# Editing an antibody Fv against a Pseudomonas Arc family protein

The target is an Arc family DNA-binding protein from Pseudomonas: MSDKKQQAAYPLRMPPSLREAVEQAAHESKRSVNAEIISRLELSLAAEQRLTEFISAERARELSDIVERNLPKKLRDAFQAEIYSAAQGGAGGVVVSGQYLGLDPDVEAHEAIMSDVVRELREAGYGADRFSFYEIDITFYPEEAAE

The starting binder is an antibody Fv: VH: EVKLHQSGAELVNPGASVKISCKAPGYSPTNLIIEWVKQRPGHGLEWIGEIQLGDGNTNYNEKFKDKATFTADTSSNTAYMQLSSLTSDDSAVYYCAKSLLAYWGQGTTVTVSS VL: DIELTQSPSSMYASLGERVTITCKASQDINNNLNWFQQKPGKSPKTLIYHATKLKDGVPSRFSGSGSGQDYSLIISSLEFEDMGIYYCLQLYSTTWTFGGGTKLELK

Predicted complex (target, then binder):
Amino acid sequence: MSDKKQQAAYPLRMPPSLREAVEQAAHESKRSVNAEIISRLELSLAAEQRLTEFISAERARELSDIVERNLPKKLRDAFQAEIYSAAQGGAGGVVVSGQYLGLDPDVEAHEAIMSDVVRELREAGYGADRFSFYEIDITFYPEEAAE
Amino acid sequence: EVKLHQSGAELVNPGASVKISCKAPGYSPTNLIIEWVKQRPGHGLEWIGEIQLGDGNTNYNEKFKDKATFTADTSSNTAYMQLSSLTSDDSAVYYCAKSLLAYWGQGTTVTVSS
Amino acid sequence: DIELTQSPSSMYASLGERVTITCKASQDINNNLNWFQQKPGKSPKTLIYHATKLKDGVPSRFSGSGSGQDYSLIISSLEFEDMGIYYCLQLYSTTWTFGGGTKLELK
């Protein structure tokens, strides 16, 4: 018997066609049906929140600062997930992009973040070749790089 | 060093078609985009277009849309460019490249006989 | 299409000389410009990406500058191995275009 409690289950009845659609989406997203449902509910509730009123300029600055502090983690987590997916598919390399993760070529600090990510990848033993502001060519089979 | 391997040189008759291959062994087809570039002697470089191997999406330079057709085989990580209705103006070296032209194939020389 | 006007089309330079090659875009391309070097019989090689960023493994004597419509490639002190043809490329629009090239020859 597990000593750890997970979140309490809620029994959810779905029409068969909806269940099939969610199962397909979860498969395509490479996550459980439960994770797919939670993600979609979180997005829907966040959209409702965005419709209430304008935030203050001060609050917008605070949110911007929080995103800046979290951007390195977002990039590392996303790139690591792409590396794992490529390796699980039997590949020896993958191209990754930070374009949809909030990287902005007009923000000087973002250049330093990407430089740090490249350095960390190289320290971990990857071939990491940056070829644009957003993108890194990552390899993890040195024999192919050496040919 | 990542290598793109292109098919060999072609000597073809006017009006024929030719199909050039470009292999990117070892890469995940996810986010793998192959660019095609033309270079004639004494001329510069011309971008023909691109194909994303993972989904087959293409983007053509309008100048080449009736000349070039891109296809891909994700199981072999191979992109193909077919050139149709060949004329002497199509005699050139054709390159494939990836990662916004950071990695290039060795080039494929196509010679259209006169 | 975005036109890139590259100047000069050819030039001679001496070893150790500072060389500047320019590339003017027909519209603002927001630093979406790469520089390439091509030696005879070889595939092009990326030198600079995003207008100013030096590609890893490229000698530090190469640099890129500019913004908007006006961009430059600079070789601070020319070496023999730098002979070849240089191209700029814009990646701003859905149709990419190259500059006409600059042939750099030893004086």

Binder residues are marked HC (heavy chain) or LC (light chain) and numbered sequentially along each chain; unmarked residues belong to the target. All structures and effects come from computation, not experiment.

The starting design lays CDR-H1 along the target strand at Gly93 to Val95, with backbone hydrogen bonds from HC Gly26 and HC Ser28. CDR-H3 covers Phe131 and reaches the acidic Asp129 and Asp137. LC Tyr49 rests on Arg130, Phe131 and Ser132, while CDR-L2 forms salt bridges with Glu111, Arg122 and Asp129. Each candidate is built on, and compared with, the best design so far, called the template.

## CDR-H1 and the Gly93 strand

Relative to the template, HC Y27P + LC D56N is predicted to make the interaction weaker. HC Tyr27 packs against Gly93, Val94, Asp137 and Thr139 and hydrogen-bonds to Asp137, while LC Asp56 pairs with Arg122. Proline removes the aromatic ring and asparagine the charge. Either could matter, but the candidate has no reliable pose to inspect.

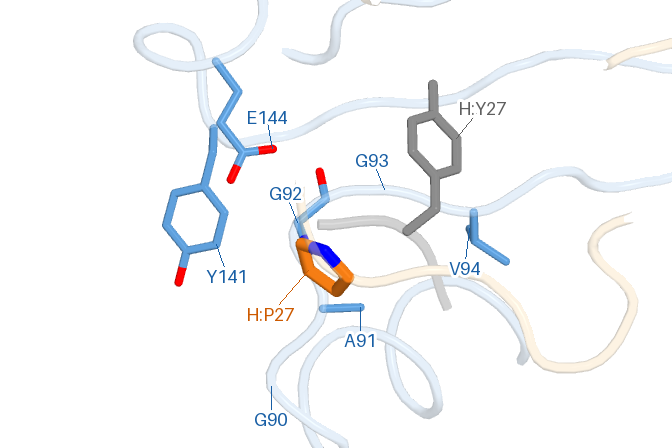
HC Y27P overlaid on the template pose near Gly93 and Val94, with the old side chain gray, the new one orange and target residues blue. Each close-up shows one of several predicted models, with close polar atoms joined by dashes; a bond that most other predictions lack is treated as absent in the text.

Should HC G26S be adopted, the target is expected to be held far more weakly. HC Gly26 bonds through its backbone to Gly92 and Gly93, and with serine the model finds no convincing placement. This close approach may need glycine's small size or its unusual backbone freedom.

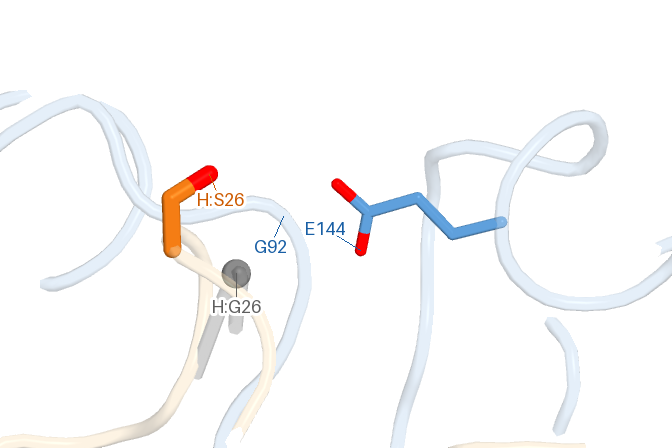
HC G26S overlaid on the template pose, beside Gly92 and Glu144.

Predicted affinity following HC G26D + HC Y103F turns out lower. The glycine again acquires a side chain, and phenylalanine lacks the hydroxyl that HC Tyr103 offers Asp129. The pose is uncertain, and nothing in the contacts explains why this pair costs less than serine alone.

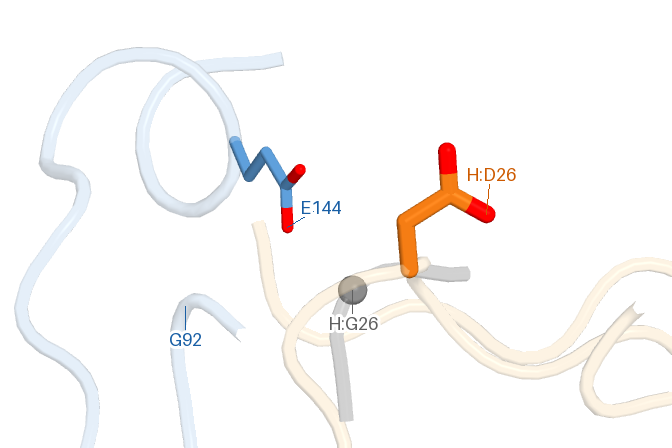
HC G26D overlaid on the template pose, near Gly92 and Glu144.

For HC Y27R + HC S28G, the computed verdict is weakened binding. Arginine swaps a flat ring for a flexible, charged chain, and glycine removes the side chain with which HC Ser28 touches Ala86 and Val94. Both could loosen the loop, though no dependable pose emerges to show it.

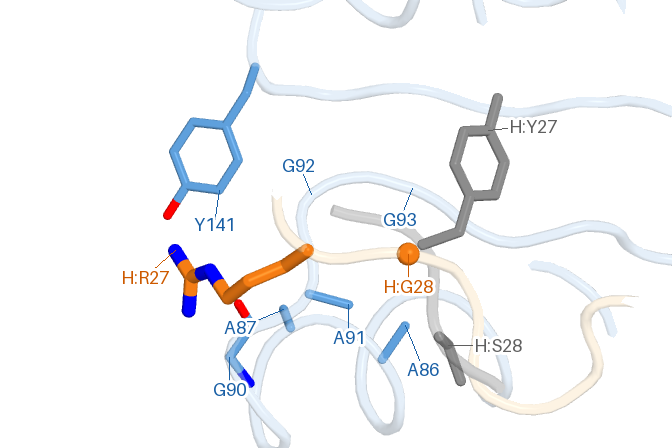
HC Y27R + HC S28G overlaid on the template pose, near Ala86 and Gly90 to Gly93.

Modelled binding after HC Y27K + HC Y103W is far worse than that of the template. Lysine cannot reproduce the broad packing of HC Tyr27, and tryptophan replaces the hydroxyl facing Asp129 with a bulkier ring. With the placement unresolved, neither edit can be singled out. The starting design remains the template.

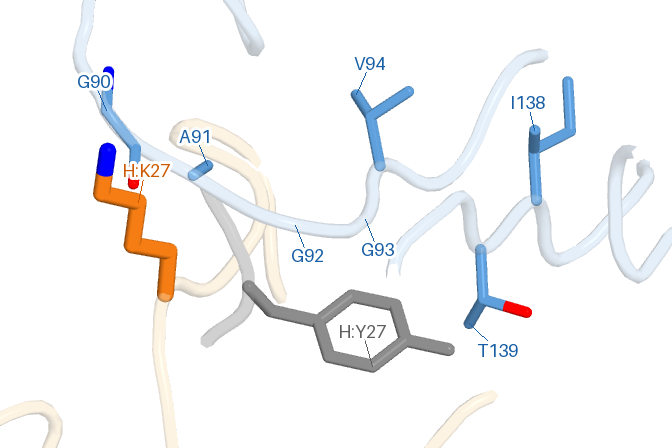
HC Y27K overlaid on the template pose, among Gly93, Val94, Ile138 and Thr139.

## Around Phe131 and the light-chain edge

HC L100I is predicted to strengthen the interaction. Isoleucine packs on Phe131 just as leucine does, while HC Ala102 loses touch with that ring. Branching closer to the backbone may give a better fit, but the contacts do not account for the gain. This candidate becomes the template.

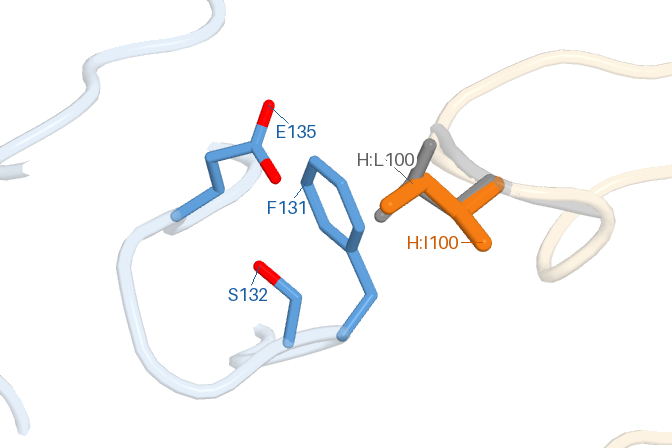
HC L100I beside Phe131, Ser132 and Glu135.

With LC K55V, the target is expected to be held more weakly. Valine keeps the contact with Phe131 but cannot form the salt bridge that LC Lys55 makes with Asp129. Packing on Phe131 also reshuffles: HC Ala102, HC Tyr103 and LC Thr46 move in as HC Ser99 and HC Ile100 withdraw. The new packing apparently does not repay the lost charge pair.

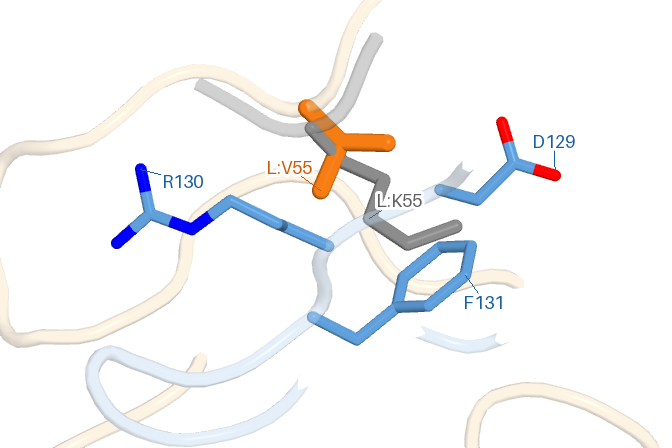
LC K55V next to Asp129, Arg130 and Phe131.

Computed affinity following HC S99N + LC N31K comes out higher. HC Asn99 retains serine's Phe131 contact and hydrogen bond to Asp137, and its larger amide side chain now packs against Asp137, which HC Tyr103 ceases to do. LC position 31 has no stable target contact before or after. The asparagine is thus the likelier contributor, although it is not tested alone. Both edits join the template.

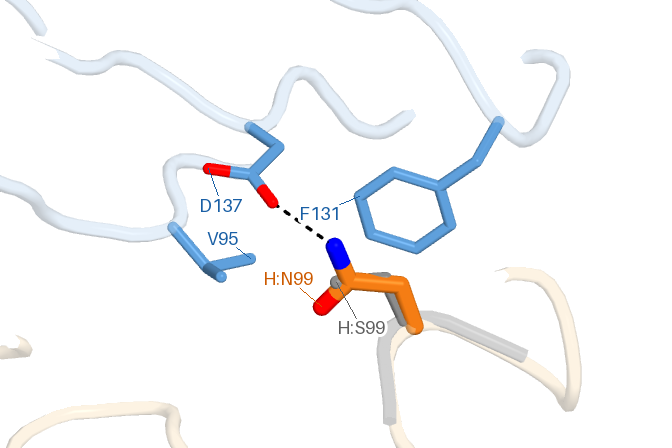
HC S99N with Val95, Phe131 and Asp137.

For LC N30Y, the prediction is essentially unchanged binding. LC Asn30 only grazes Asp106, and tyrosine finds no lasting contact. A larger side chain seems to add little at this fringe, and the template stays as it is.

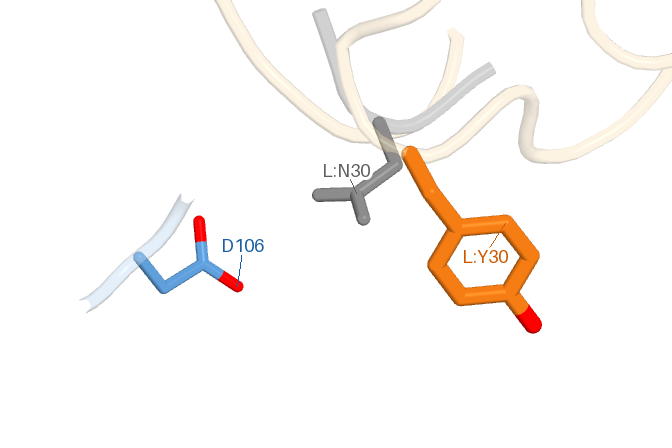
LC N30Y in the vicinity of Asp106.

## The heavy-chain loops and LC Tyr49

Predicted binding after HC S28N + HC N99R falls far below that of the template. Both edits enlarge residues lying against the target, HC Ser28 at Ala86 and Val94, and HC Asn99 at Phe131 and Asp137. Arginine complements aspartate in charge but may be too long here. No trustworthy pose is available to confirm crowding.

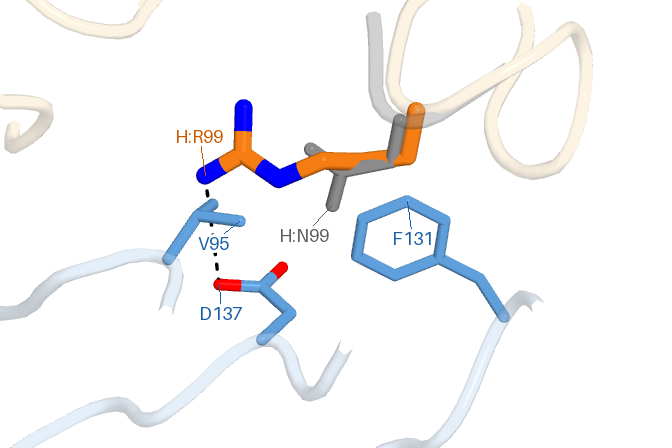
HC N99R with Val95, Phe131 and Asp137.

Relative to the template, HC K98S + LC Y49G makes the modelled interaction much weaker. The salt bridge from HC Lys98 to Asp137 disappears, as does the packing of LC Tyr49 on Phe131 and Ser132, and neither small replacement holds a steady contact. HC Asn99 also releases Asp137. New backbone hydrogen bonds to Asp137 from HC Glu1 and HC Val2 evidently fail to compensate.

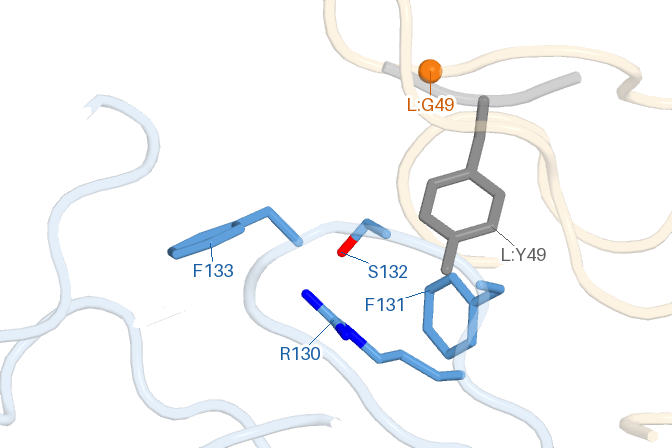
LC Y49G facing the stretch from Arg130 to Phe133.

Should HC S28P + HC I100T be adopted, the target is predicted to be held about equally tightly. Proline, which has no backbone NH, gives up the hydrogen bond to Gly93 and packs on Ala86 and Ala91. Threonine stays on Phe131. Nearby, HC Tyr27 trades Thr139 for Val95, and HC Ala102 regains Phe131. Gains and losses may cancel, and the template is kept.

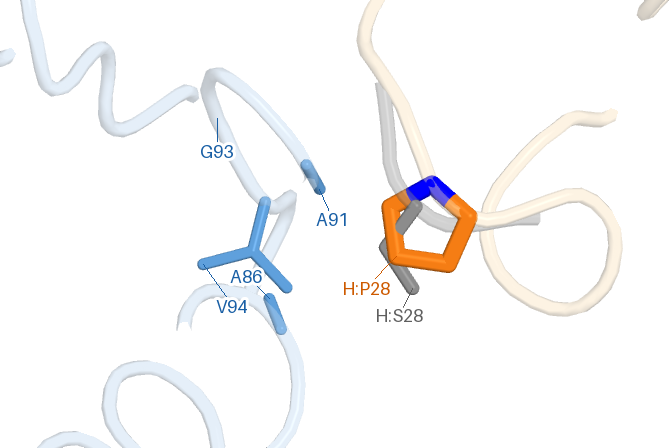
HC S28P among Ala86, Ala91, Gly93 and Val94.

Expected affinity following HC S28G + HC Y103F is lower. HC Gly28 merely brushes Ala91 and Gly92, and HC Phe103 loses the hydrogen bond to Asp129. The binder shifts, breaking the backbone bonds of HC Gly26 and the salt bridge between LC Lys53 and Glu111. Since the proline candidate fares adequately without the bond to Gly93, lost packing, added flexibility or the missing hydroxyl are more plausible causes.

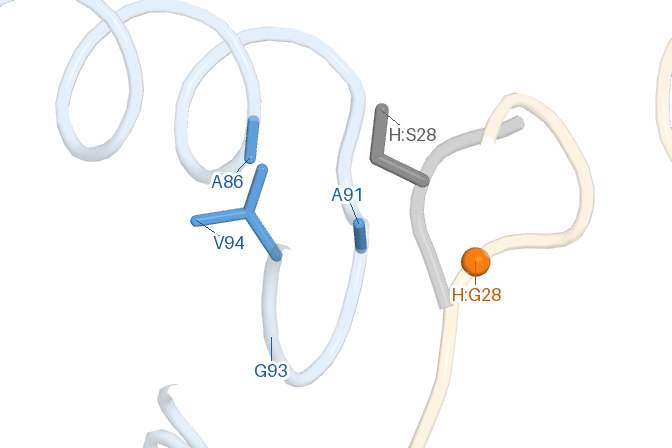
HC S28G with Ala86, Ala91, Gly93 and Val94.

For HC Y27L + LC Y49E, the computed call is greatly weakened binding. The Fv adopts a different pose, where HC Leu27 has no persistent contact and LC Glu49 only skims His27 of the target. The tyrosines lie on separate patches, so losing both rings may leave too little to fix the original orientation.

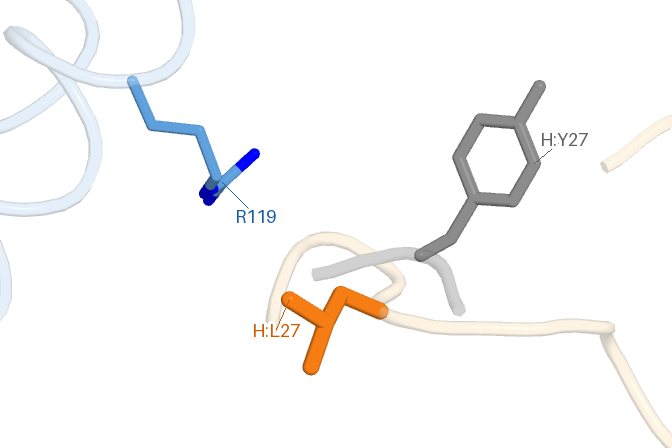
HC Y27L near Arg119, with the earlier binder overlaid on the candidate's pose.

## CDR-H3 and the acidic residues around Phe131

Modelled binding after HC K98H + HC N99K is far poorer than the template's. Histidine is shorter than lysine and mostly neutral, a poor substitute in the salt bridge with Asp137. Moving the lysine one position along does not rescue it and removes the asparagine's amide. These are inferences, as the pose remains unsettled.

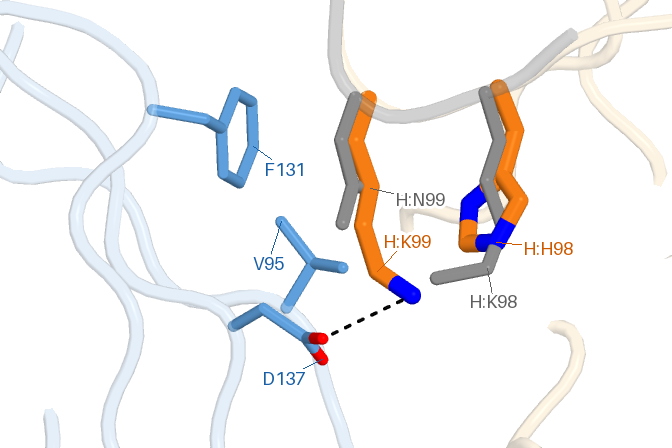
HC K98H + HC N99K near Val95, Phe131 and Asp137.

HC N99Q + LC Y49N is predicted to weaken the interaction sharply. Glutamine extends the amide at Asp137 by a carbon, while asparagine removes the ring resting on Phe131 and Ser132. No clear pose results. Each position has now featured in several large losses, but always alongside another edit, so their shares are unknown.

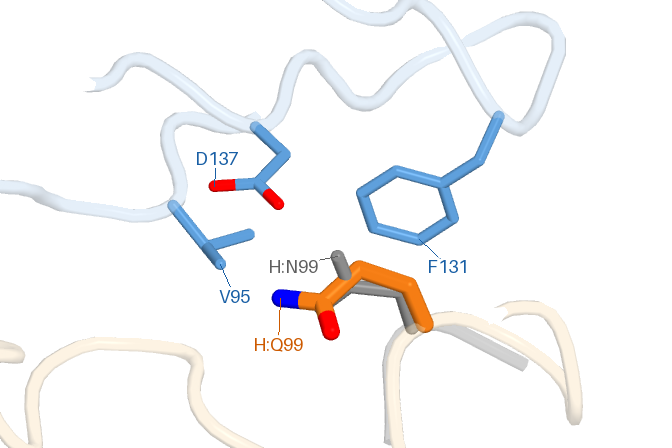
HC N99Q beside Val95, Phe131 and Asp137.

With HC I100K + LC K55R, the target is expected to be held more tightly. HC Lys100 still packs on Phe131, presumably through its hydrocarbon stem, and adds a salt bridge to Glu135. LC Arg55 preserves the salt bridge with Asp129 but leaves Phe131, which HC Ala102 touches again. The added charge pair is an attractive explanation, though the edits are not separated. Both are carried forward.

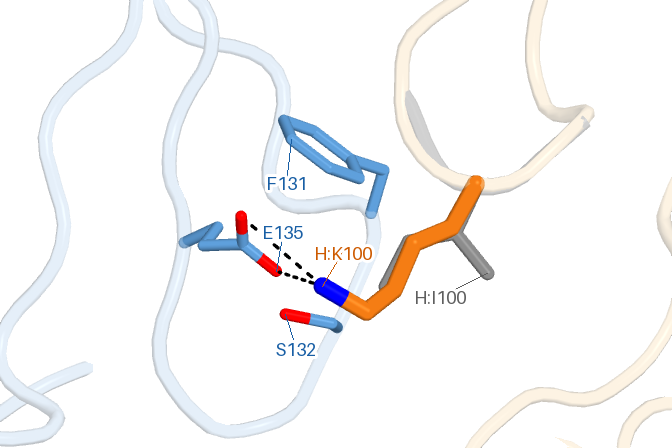
HC I100K with Phe131, Ser132 and Glu135.

## What the target wants from a binder

The best design carries HC S99N + HC L100K + LC N31K + LC K55R. It is predicted to bind far better than the start, with moderate confidence in its modelled interface.

Its sequence is: VH: EVKLHQSGAELVNPGASVKISCKAPGYSPTNLIIEWVKQRPGHGLEWIGEIQLGDGNTNYNEKFKDKATFTADTSSNTAYMQLSSLTSDDSAVYYCAKNKLAYWGQGTTVTVSS VL: DIELTQSPSSMYASLGERVTITCKASQDINKNLNWFQQKPGKSPKTLIYHATKLRDGVPSRFSGSGSGQDYSLIISSLEFEDMGIYYCLQLYSTTWTFGGGTKLELK

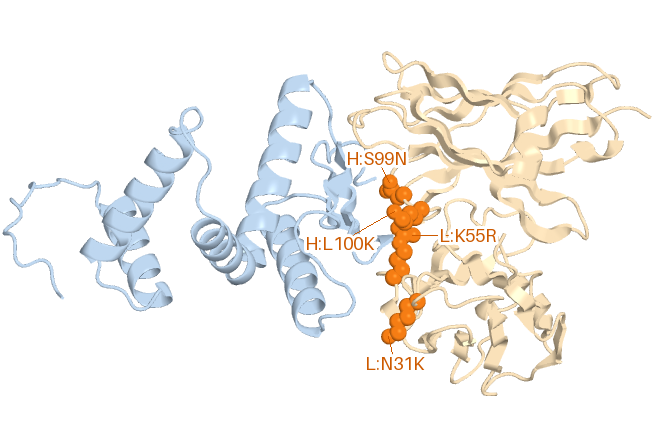
The whole final complex, with the target pale blue, the binder pale orange and side chains that differ from the start as orange spheres.

The predictions favor a binder that covers Phe131 and answers the surrounding acids with positive charge: HC Lys98 for Asp137, HC Lys100 for Glu135, and lysine or arginine at LC 55 for Asp129. HC 100 accommodates several side chains, all of which pack on Phe131. At HC 99 the models prefer a compact hydrogen-bonding residue such as asparagine, and every candidate with a longer one scores much worse.

Along the Gly93 strand, they favor glycine at HC 26 and a small residue that still packs, serine or perhaps proline, at HC 28. The tyrosines at HC 27, HC 103 and LC 49 appear worth keeping, although the evidence comes only from paired edits. The best design also retains HC Asn31 against Glu82 and Val95, and the salt bridges from LC Lys53 to Glu111 and LC Asp56 to Arg122.

The predictions argue against adding a side chain at HC 26, stripping those aromatic rings, or trading a salt bridge for hydrophobic contact. Positive charge is no general remedy: it appears to help where a side chain can reach an acid while preserving the packing around it.